The target was an archaeal Activator of Hsp90 ATPase homologue 1/2-like C-terminal domain-containing protein.

Target sequence: MAMSRPNLELVETARDRITIVADFPQLSPALLFDFWTSIDLLKKWWPPAAELQPELGGTYHFSWPKQDWHLRGKFSMFDRGKTLGFTWKWDHESIDVTRVTLLFHPMPNGGTKLTLLHEGYSKNSEAKKTRDEHIEGWTFFLRKLQEQGQEPKSLPS

Starting minibinder: GFEEARAYLKRVLEYLKEQDEEYYERFLKRFEKLDRAKKAGASKFLLPAIMTHMEDIFEDFLNR

Computed backbone of the complex, before any changes:
């Protein structure tokens, strides 16, 4: 009987990459994709401020204005409801550019099984530490994203 | 910057200490983690996660 939180699983495949599989039973592939590519939907679960051109080759800039933190990149894959890919670089961090790929698979009943791949980490100790910290960050924020499908009253528009 | 955001969170911590021991202890655990992570040079992806977690704890308190 126990209905628990939607699945979120770290799939260990290589030390220079992160693989996470997460279920979004109440968000269709298209709607879940929009939570990554619409400014208003992004701000519900991740950055407090965002600018982006939601298209292949478009740029994005997510920011935390109070802390002066800035994440920037470009969309390298853009297929609504199927695949989103983007590069990843924080201003003033020594870690080289990495890449995120999101694969959206429909579930029975209209939900989505998301695969997140974060790749391109160097093999040095600093990059290994950053990878481990990114796992913790992804875990936290993906759980917040899962909450967006829980209560209709919490959704905008 | 970071120090201004931290100062706000510290004021929330002090407020919770006078209001509710369980919420205070949950918030304090995250505040100490924030300090350790910042001192260790943690990535800017982890720091927002810790701060957002703390804001969520306070919001839960306000809506209890």
């Amino acid at each position: 009987m126990a209905m628990s939180r939607p699945n979120l699983e770290l799939v260990e495949t290589a030390r220079d990459r992160i693989t996470i599989v997460a279920d979004f039973p109440q968000l269709s592939p298209a709607l879940l994709f929009d939570f990554w590519t619409s400014i208003d939907l992004l701000k519900k679960w991740w950055p407090p401020a965002a600018e982006l051109q939601p298209e292949l080759g478009g740029t994005y800039h997510f920011s935390w204005p109070k802390q002066d933190w800035h994440l920037r990149g470009k969309f390298s894959m853009f297929d609504r409801g199927k695949t989103l890919g983007f590069t990843w670089k924080w201003d003033h961090e020594s870690i080289d550019v990495t890449r995120v790929t999101l694969l959206f698979h429909p579930m029975p009943n209209g939900g989505t099984k998301l695969t997140l791949l974060h790749e391109g980490y160097s093999k040095n100790s600093e990059a290994k530490k950053t990878r481990d910290e990114h796992i913790e960050g992804w875990t936290f924020f993906l759980r917040k994203l899962q909450e967006q499908g829980q209560e209709p009253k919490s959704l905008p528009s | 910057g970071f120090e201004e955001a931290r100062a706000y969170l510290k004021r929330v911590l002090e407020y919770l200490k006078e209001q509710d021991e369980e919420y205070y202890e949950r918030f304090l655990k995250r505040f100490e983690k924030l300090d350790r992570a910042k001192k260790a040079g943690a990535s800017k992806f982890l720091l927002p996660a810790i701060m957002t977690h703390m804001e969520d704890i306070f919001e839960d308190f306000l809506n209890r």

All complexes here were modelled, so both the structures and the binding outcomes are predictions rather than measurements.

## Candidate 1: K44I+F45L

Both replacements were in the binder's third helix. Lys44 lay against the target's Trp69, Trp90 and Glu93, hydrogen-bonding to the backbone of Asp91 and, through its own backbone, to Glu93. Phe45 sat in a target pocket formed by Trp46, Trp88, Trp90, His134, Gly137, Trp138 and Phe141.

The variant's predicted affinity was far lower than that of the starting design, which remained the best design so far. Ile44 still touched Trp69 and Trp90 but lost the hydrogen bonds, while Leu45 reached all of the pocket except Trp90. Losing the polar contacts at position 44 was a plausible cause, though the replacements were not separated.

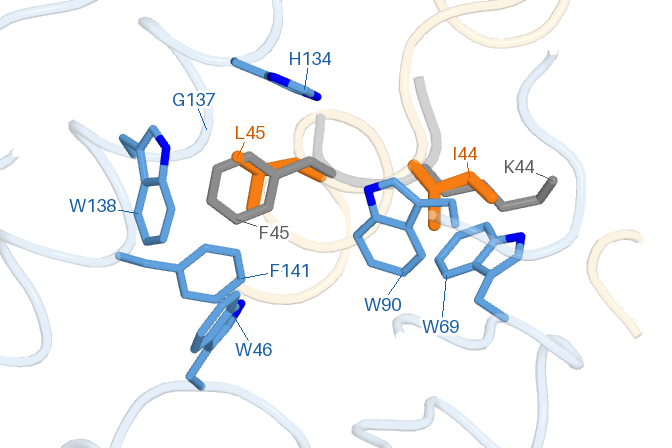
K44I+F45L, with old side chains in gray, new ones in orange, and target residues including Trp69, Trp90 and Trp138 in blue. Each close-up shows one of several predicted models, with close polar atoms joined by dashes; a bond that most other predictions lack is treated as absent in the text.

## Candidate 2: A42G+K44F

Binder Ala42, in the loop before helix 3, only grazed the target's Lys129 and Glu133. Lys44 made its mixed contacts with target Trp69, Trp90, Asp91 and Glu93.

The model said A42G+K44F greatly weakened the interface, and it could not place the binder reliably. Phenylalanine cannot reproduce lysine's side-chain hydrogen bond, and glycine may have loosened the loop, but either explanation was only an inference.

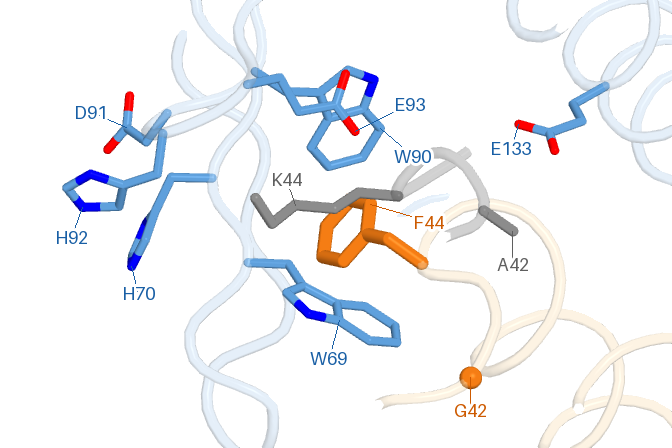
A42G+K44F laid onto the earlier design's pose, near target Trp69, Trp90, Asp91, Glu93 and Glu133.

## Candidate 3: D20N

Asp20 sat in the loop after the binder's first helix and had no lasting contact with the target.

Carrying D20N, the binder was predicted to bind about as well as the best design so far, and the replacement was not kept. Asn20 found no partner either, so the charge here probably mattered little to the interface.

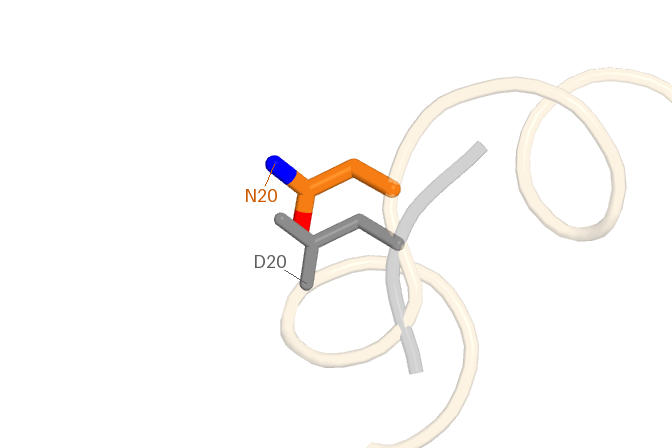
D20N, with no target residue near enough to be drawn.

## Candidate 4: G41K

Gly41, in the loop between binder helices 2 and 3, just brushed the target's Lys129.

With G41K, the binder appeared in the model to bind far less tightly, and no dependable bound arrangement emerged. Glycine allows backbone angles that other residues adopt poorly, so the turn may have needed it. A positive charge near target Lys129 could also have been repelled.

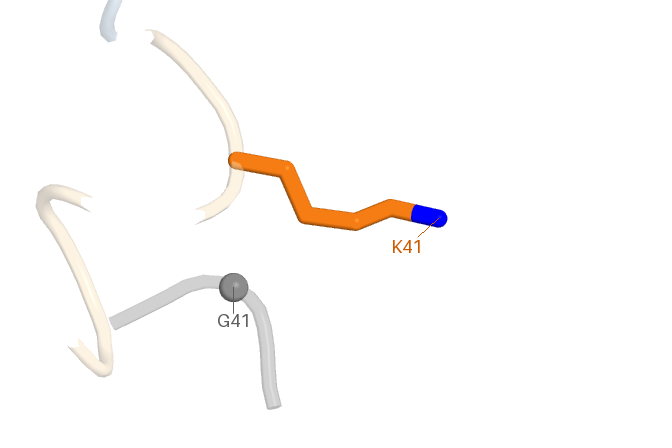
G41K, with no target residue within drawing distance.

## Candidate 5: A5G

Ala5, in the binder's first helix, rested against the target's Gln67.

The A5G variant's computed affinity fell far below that of the best design so far. Gly5 made no stable contact, and binder Met51 also lost touch with Gln67. The alanine methyl group may have helped seat helices 1 and 3 against this target loop. Glycine also tends to destabilize helices, which could have added to the cost.

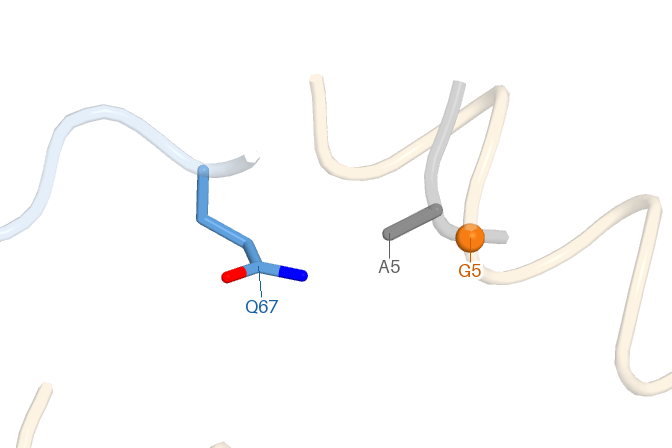
A5G beside target Gln67.

## Candidate 6: K44R+H53W

In binder helix 3, Lys44 lay along target Trp69, Trp90 and Glu93 and bonded to the Asp91 backbone. Farther along, His53 leaned on target Phe140.

According to the model, K44R+H53W weakened the interface, so it was not carried forward. Arg44 kept the packing and the backbone bond to Glu93 and added a salt bridge to it, but lost the bond to Asp91. Trp53 still met Phe140, while binder Thr52 lost contact with target Phe141. Arginine may have fitted the site less well despite having the same charge, or the bulky tryptophan may have shifted its neighbor.

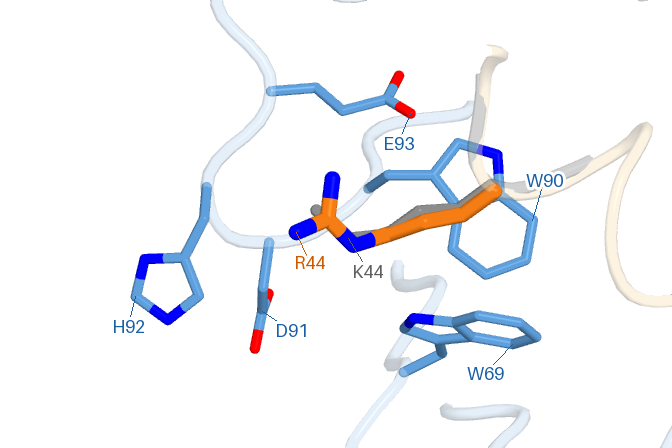
K44R among target Trp69, Trp90, Asp91, His92 and Glu93.

## Candidate 7: K44W+A49I

Binder Lys44 linked the target's Trp69 and Trp90 with the loop carrying Asp91 and Glu93. Ala49, in the same binder helix, was tucked against target Phe140 and Phe141.

Carrying K44W+A49I, the design was expected to be a much weaker binder than the best design so far. Its placement was too uncertain to read contacts from. Both replacements added bulk at positions already touching the target, so crowding was a reasonable guess, along with the loss of lysine's amino group.

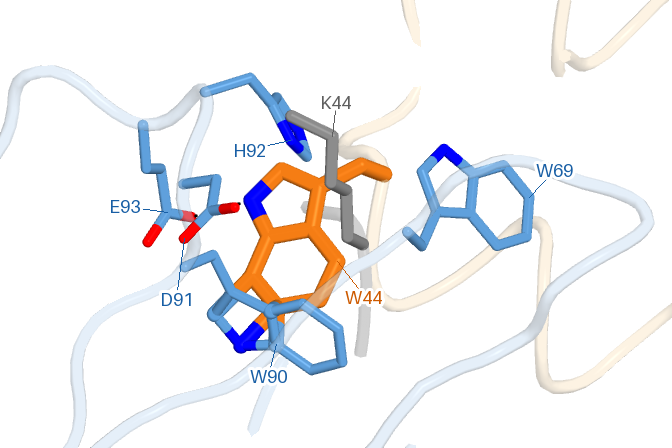
K44W with target Trp69, Trp90, Asp91, His92 and Glu93.

## Candidate 8: Y8E

Tyr8, about a turn beyond Ala5 in binder helix 1, had no consistent contact with the target.

With Y8E, the binder was predicted to bind more tightly, and this became the best design so far. Glu8 formed a salt bridge with target Lys66, whose backbone was already hydrogen-bonded to binder Gly1. The gain probably came from giving that lysine an oppositely charged partner, using a position that had no interface contact to lose.

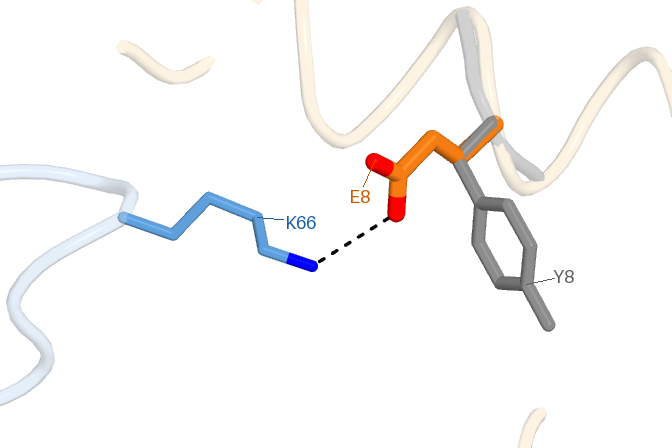
Y8E beside target Lys66.

## Candidate 9: R64Q

Arg64, the binder's last residue, did not engage the target in any sustained way.

The R64Q variant's modelled affinity was about the same as that of the Y8E design, which stayed in place. Gln64 was likewise without a steady partner, suggesting that this terminal side chain contributed little to recognition.

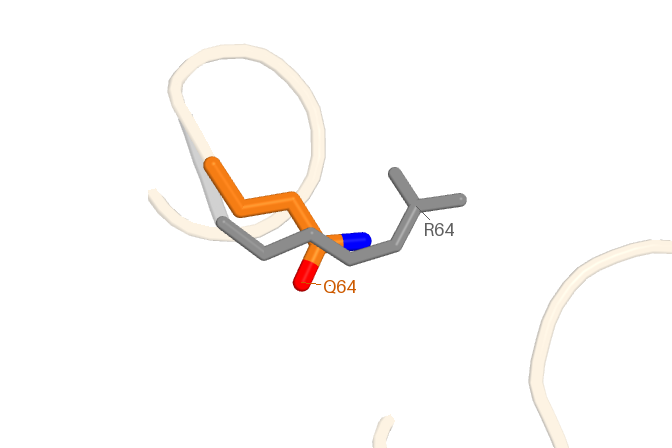
R64Q, with no target residue close enough to show.

## Candidate 10: G1W

Gly1, at the binder's N terminus, made a backbone-to-backbone hydrogen bond with target Lys66.

The model said G1W weakened the interface severely. Trp1 settled against target Gln67 and Trp69, but the backbone bond disappeared, as did binder Phe2's contact with Trp69 and Glu8's salt bridge with Lys66. Elsewhere, binder Gly41, Ser43 and Lys44 picked up interactions with target Lys129, Glu133 and Glu93, respectively. The large ring probably displaced an arrangement around helix 1 that was worth more than these additions.

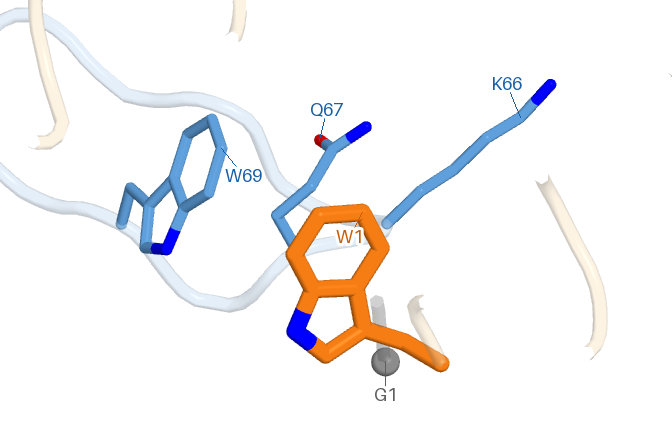
G1W with target Lys66, Gln67 and Trp69.

## Candidate 11: A42R+L46N

The binder's loop residue Ala42 made only glancing contact with target Lys129 and Glu133. Leu46, in helix 3, lay across target Glu133 and Glu136.

Carrying A42R+L46N, the binder was predicted to be far weaker than the best design so far. Arg42 reached target Glu126, Lys129 and Glu133, forming a salt bridge with the last, and Asn46 touched Glu133 and hydrogen-bonded to Glu136. However, binder Ala40 lost its backbone bond to Lys129, and Lys44 lost its bonds to target Asp91 and Glu93. The new polar pairings may have pulled this segment out of position.

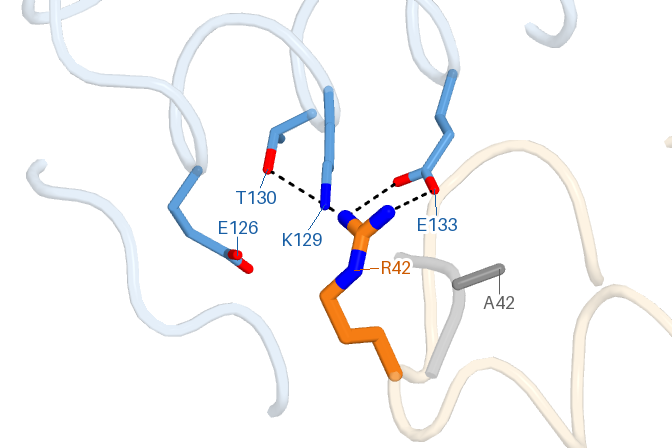
A42R with target Glu126, Lys129, Thr130 and Glu133, the old binder laid onto the new pose.

## Candidate 12: F45Q+A49F

In binder helix 3, Phe45 filled the target's tryptophan-rich pocket, and Ala49 faced target Phe140 and Phe141.

With F45Q+A49F, computed binding was far weaker, and the model did not settle on a trustworthy complex. Burying a polar amide among aromatic rings was probably costly, and phenylalanine may have been too large for the space alanine had occupied. Either replacement, or both, could have been responsible.

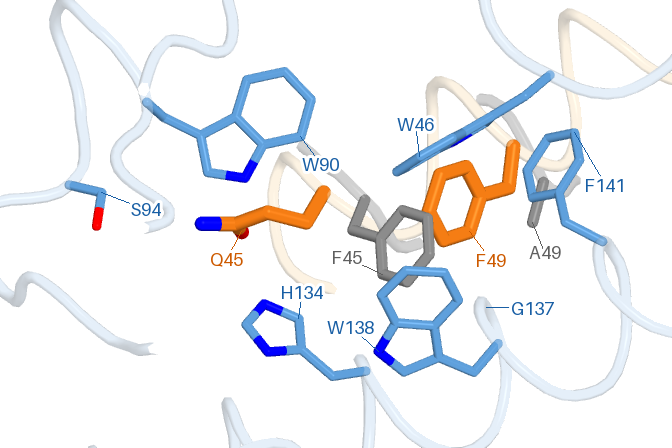
F45Q+A49F with target residues including Trp46, Trp90, His134, Trp138 and Phe141.

## Candidate 13: A40G+F45M

Ala40, at the end of binder helix 2, hydrogen-bonded through its backbone to target Lys129. Binder Phe45 occupied the aromatic pocket.

The variant's predicted affinity roughly matched that of the best design so far, and neither replacement was kept. Gly40 preserved the bond, which needed no side chain. Met45 stayed in the pocket without reaching target Trp90 or Phe141, and binder Lys44 gained a salt bridge with target Glu93. Flexible, nonpolar methionine seemed an adequate stand-in for the ring.

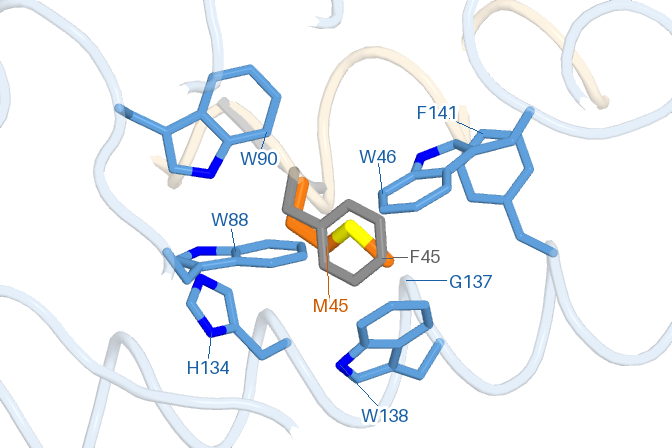
F45M among target Trp46, Trp88, Trp90, His134, Gly137, Trp138 and Phe141.

## Candidate 14: P48V+D60E

Both positions were in binder helix 3. Pro48 touched target Trp64, Trp69 and Phe141, whereas Asp60 had no regular partner on the target.

The model said P48V+D60E greatly strengthened the interface, and both replacements joined Y8E in the best design so far. Val48 retained proline's contacts and also reached target Trp90, while Glu60 remained unengaged. Branched, hydrophobic valine probably fitted this aromatic surface better, and it restored a backbone NH that could support the helix. The contacts pointed to P48V, although no candidate tested it alone.

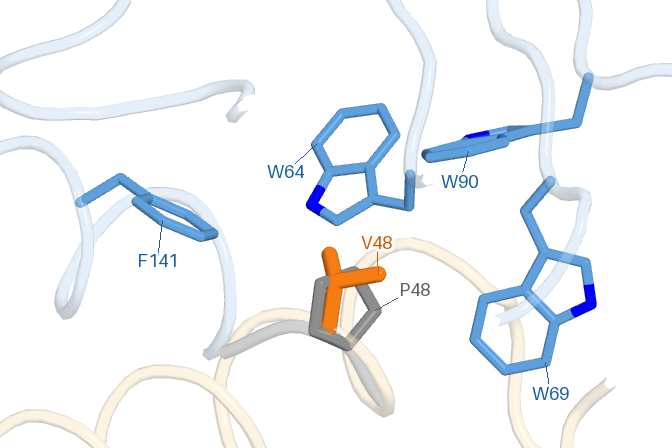
P48V with target Trp64, Trp69, Trp90 and Phe141.

## Candidate 15: F2Y+F45M

Phe2, at the start of binder helix 1, rested on target Trp69, and binder Phe45 still sat in the aromatic pocket.

Carrying F2Y+F45M, the binder was expected to be little different from the best design so far, which was retained. Tyr2 stayed on Trp69, and Met45 contacted all of the pocket but Trp90. Binder Lys44 gained a salt bridge with target Glu93 and binder Met51 reached Trp69, while Ser43 lost its side-chain bond to target Glu133. Both replacements apparently preserved the nonpolar packing, and the other shifts may have offset each other.

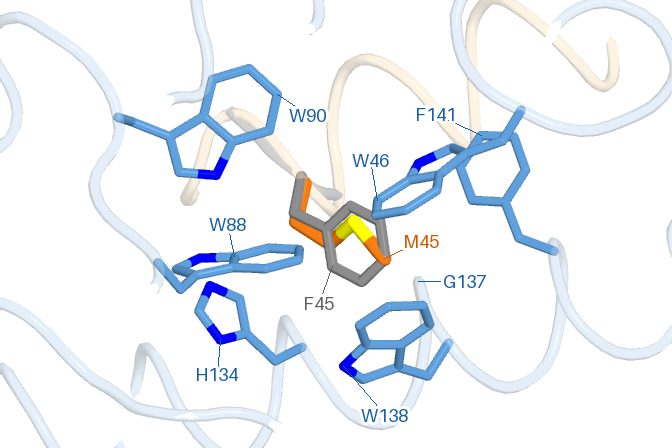
F45M with target residues including Trp46, Trp88, Trp90, Trp138 and Phe141.

## Candidate 16: S43L

Ser43, in the binder loop just ahead of helix 3, hydrogen-bonded to target Glu133 through both backbone and side chain.

With S43L, the binder was predicted to bind far less tightly than the best design so far, and its position on the target became uncertain. Leucine removed the hydroxyl and would have put a bulky nonpolar group beside a carboxylate. Serine also often caps the start of a helix, so the binder's local structure may have suffered too.

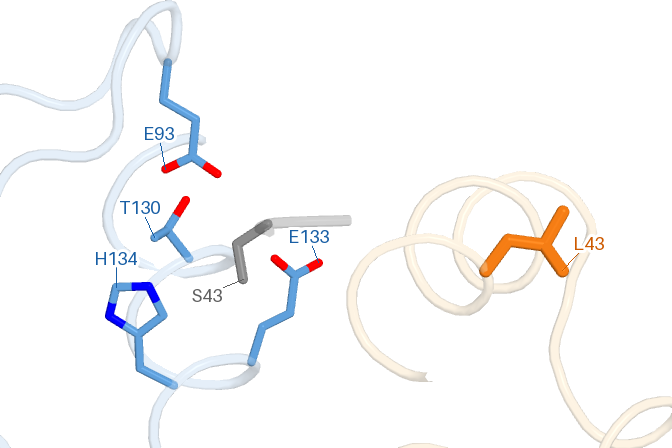
S43L laid onto the earlier design's pose, near target Glu93, Thr130, Glu133 and His134.

## The final design and what the predictions favored

The best design overall was candidate 14, carrying Y8E+P48V+D60E. It was predicted to bind far better than the starting design, with a confidently modelled interface.

Final sequence: GFEEARAELKRVLEYLKEQDEEYYERFLKRFEKLDRAKKAGASKFLLVAIMTHMEDIFEEFLNR

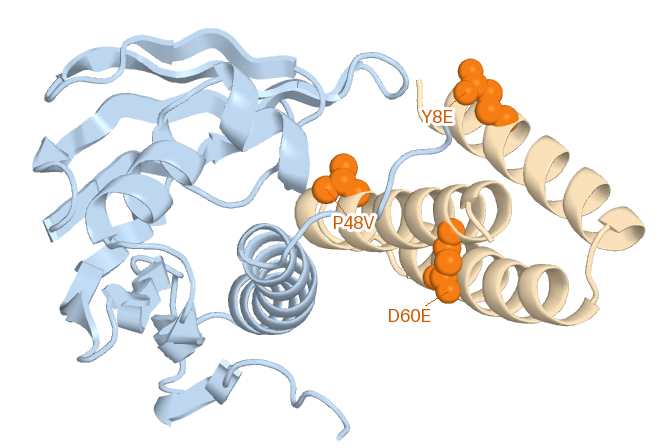
The whole final complex, with the target in pale blue, the binder in pale orange and the Y8E+P48V+D60E side chains as orange spheres.

The predictions favored a binder whose third helix laid well-fitted nonpolar side chains into the target's aromatic surface. Position 45 suited phenylalanine or methionine, and the best design had valine at 48 and a small alanine at 49. Lysine was preferred at 44, where it combined tryptophan packing with hydrogen bonds to target Asp91 and Glu93. Every candidate that replaced it fared worse, though each also carried a second replacement. Binder Leu46, Leu47, Met51, Thr52 and His53 completed the packing.

Around that core, the predictions favored complementary charges, with binder Glu8 facing target Lys66, Lys33 facing Glu136, and Asp56 facing Lys144, although only the first pairing was probed. They also favored keeping binder Gly1, Ala5 and an aromatic residue at 2 against the target's Lys66 to Trp69 stretch, and Gly41 and Ser43 in the loop before helix 3.

The changes to avoid were bulky residues at binder positions 1, 41 and 43, glycine at 5, and probably a polar residue at 45 or a large one at 49. New contacts did not improve predicted binding when they came at the expense of established backbone hydrogen bonds.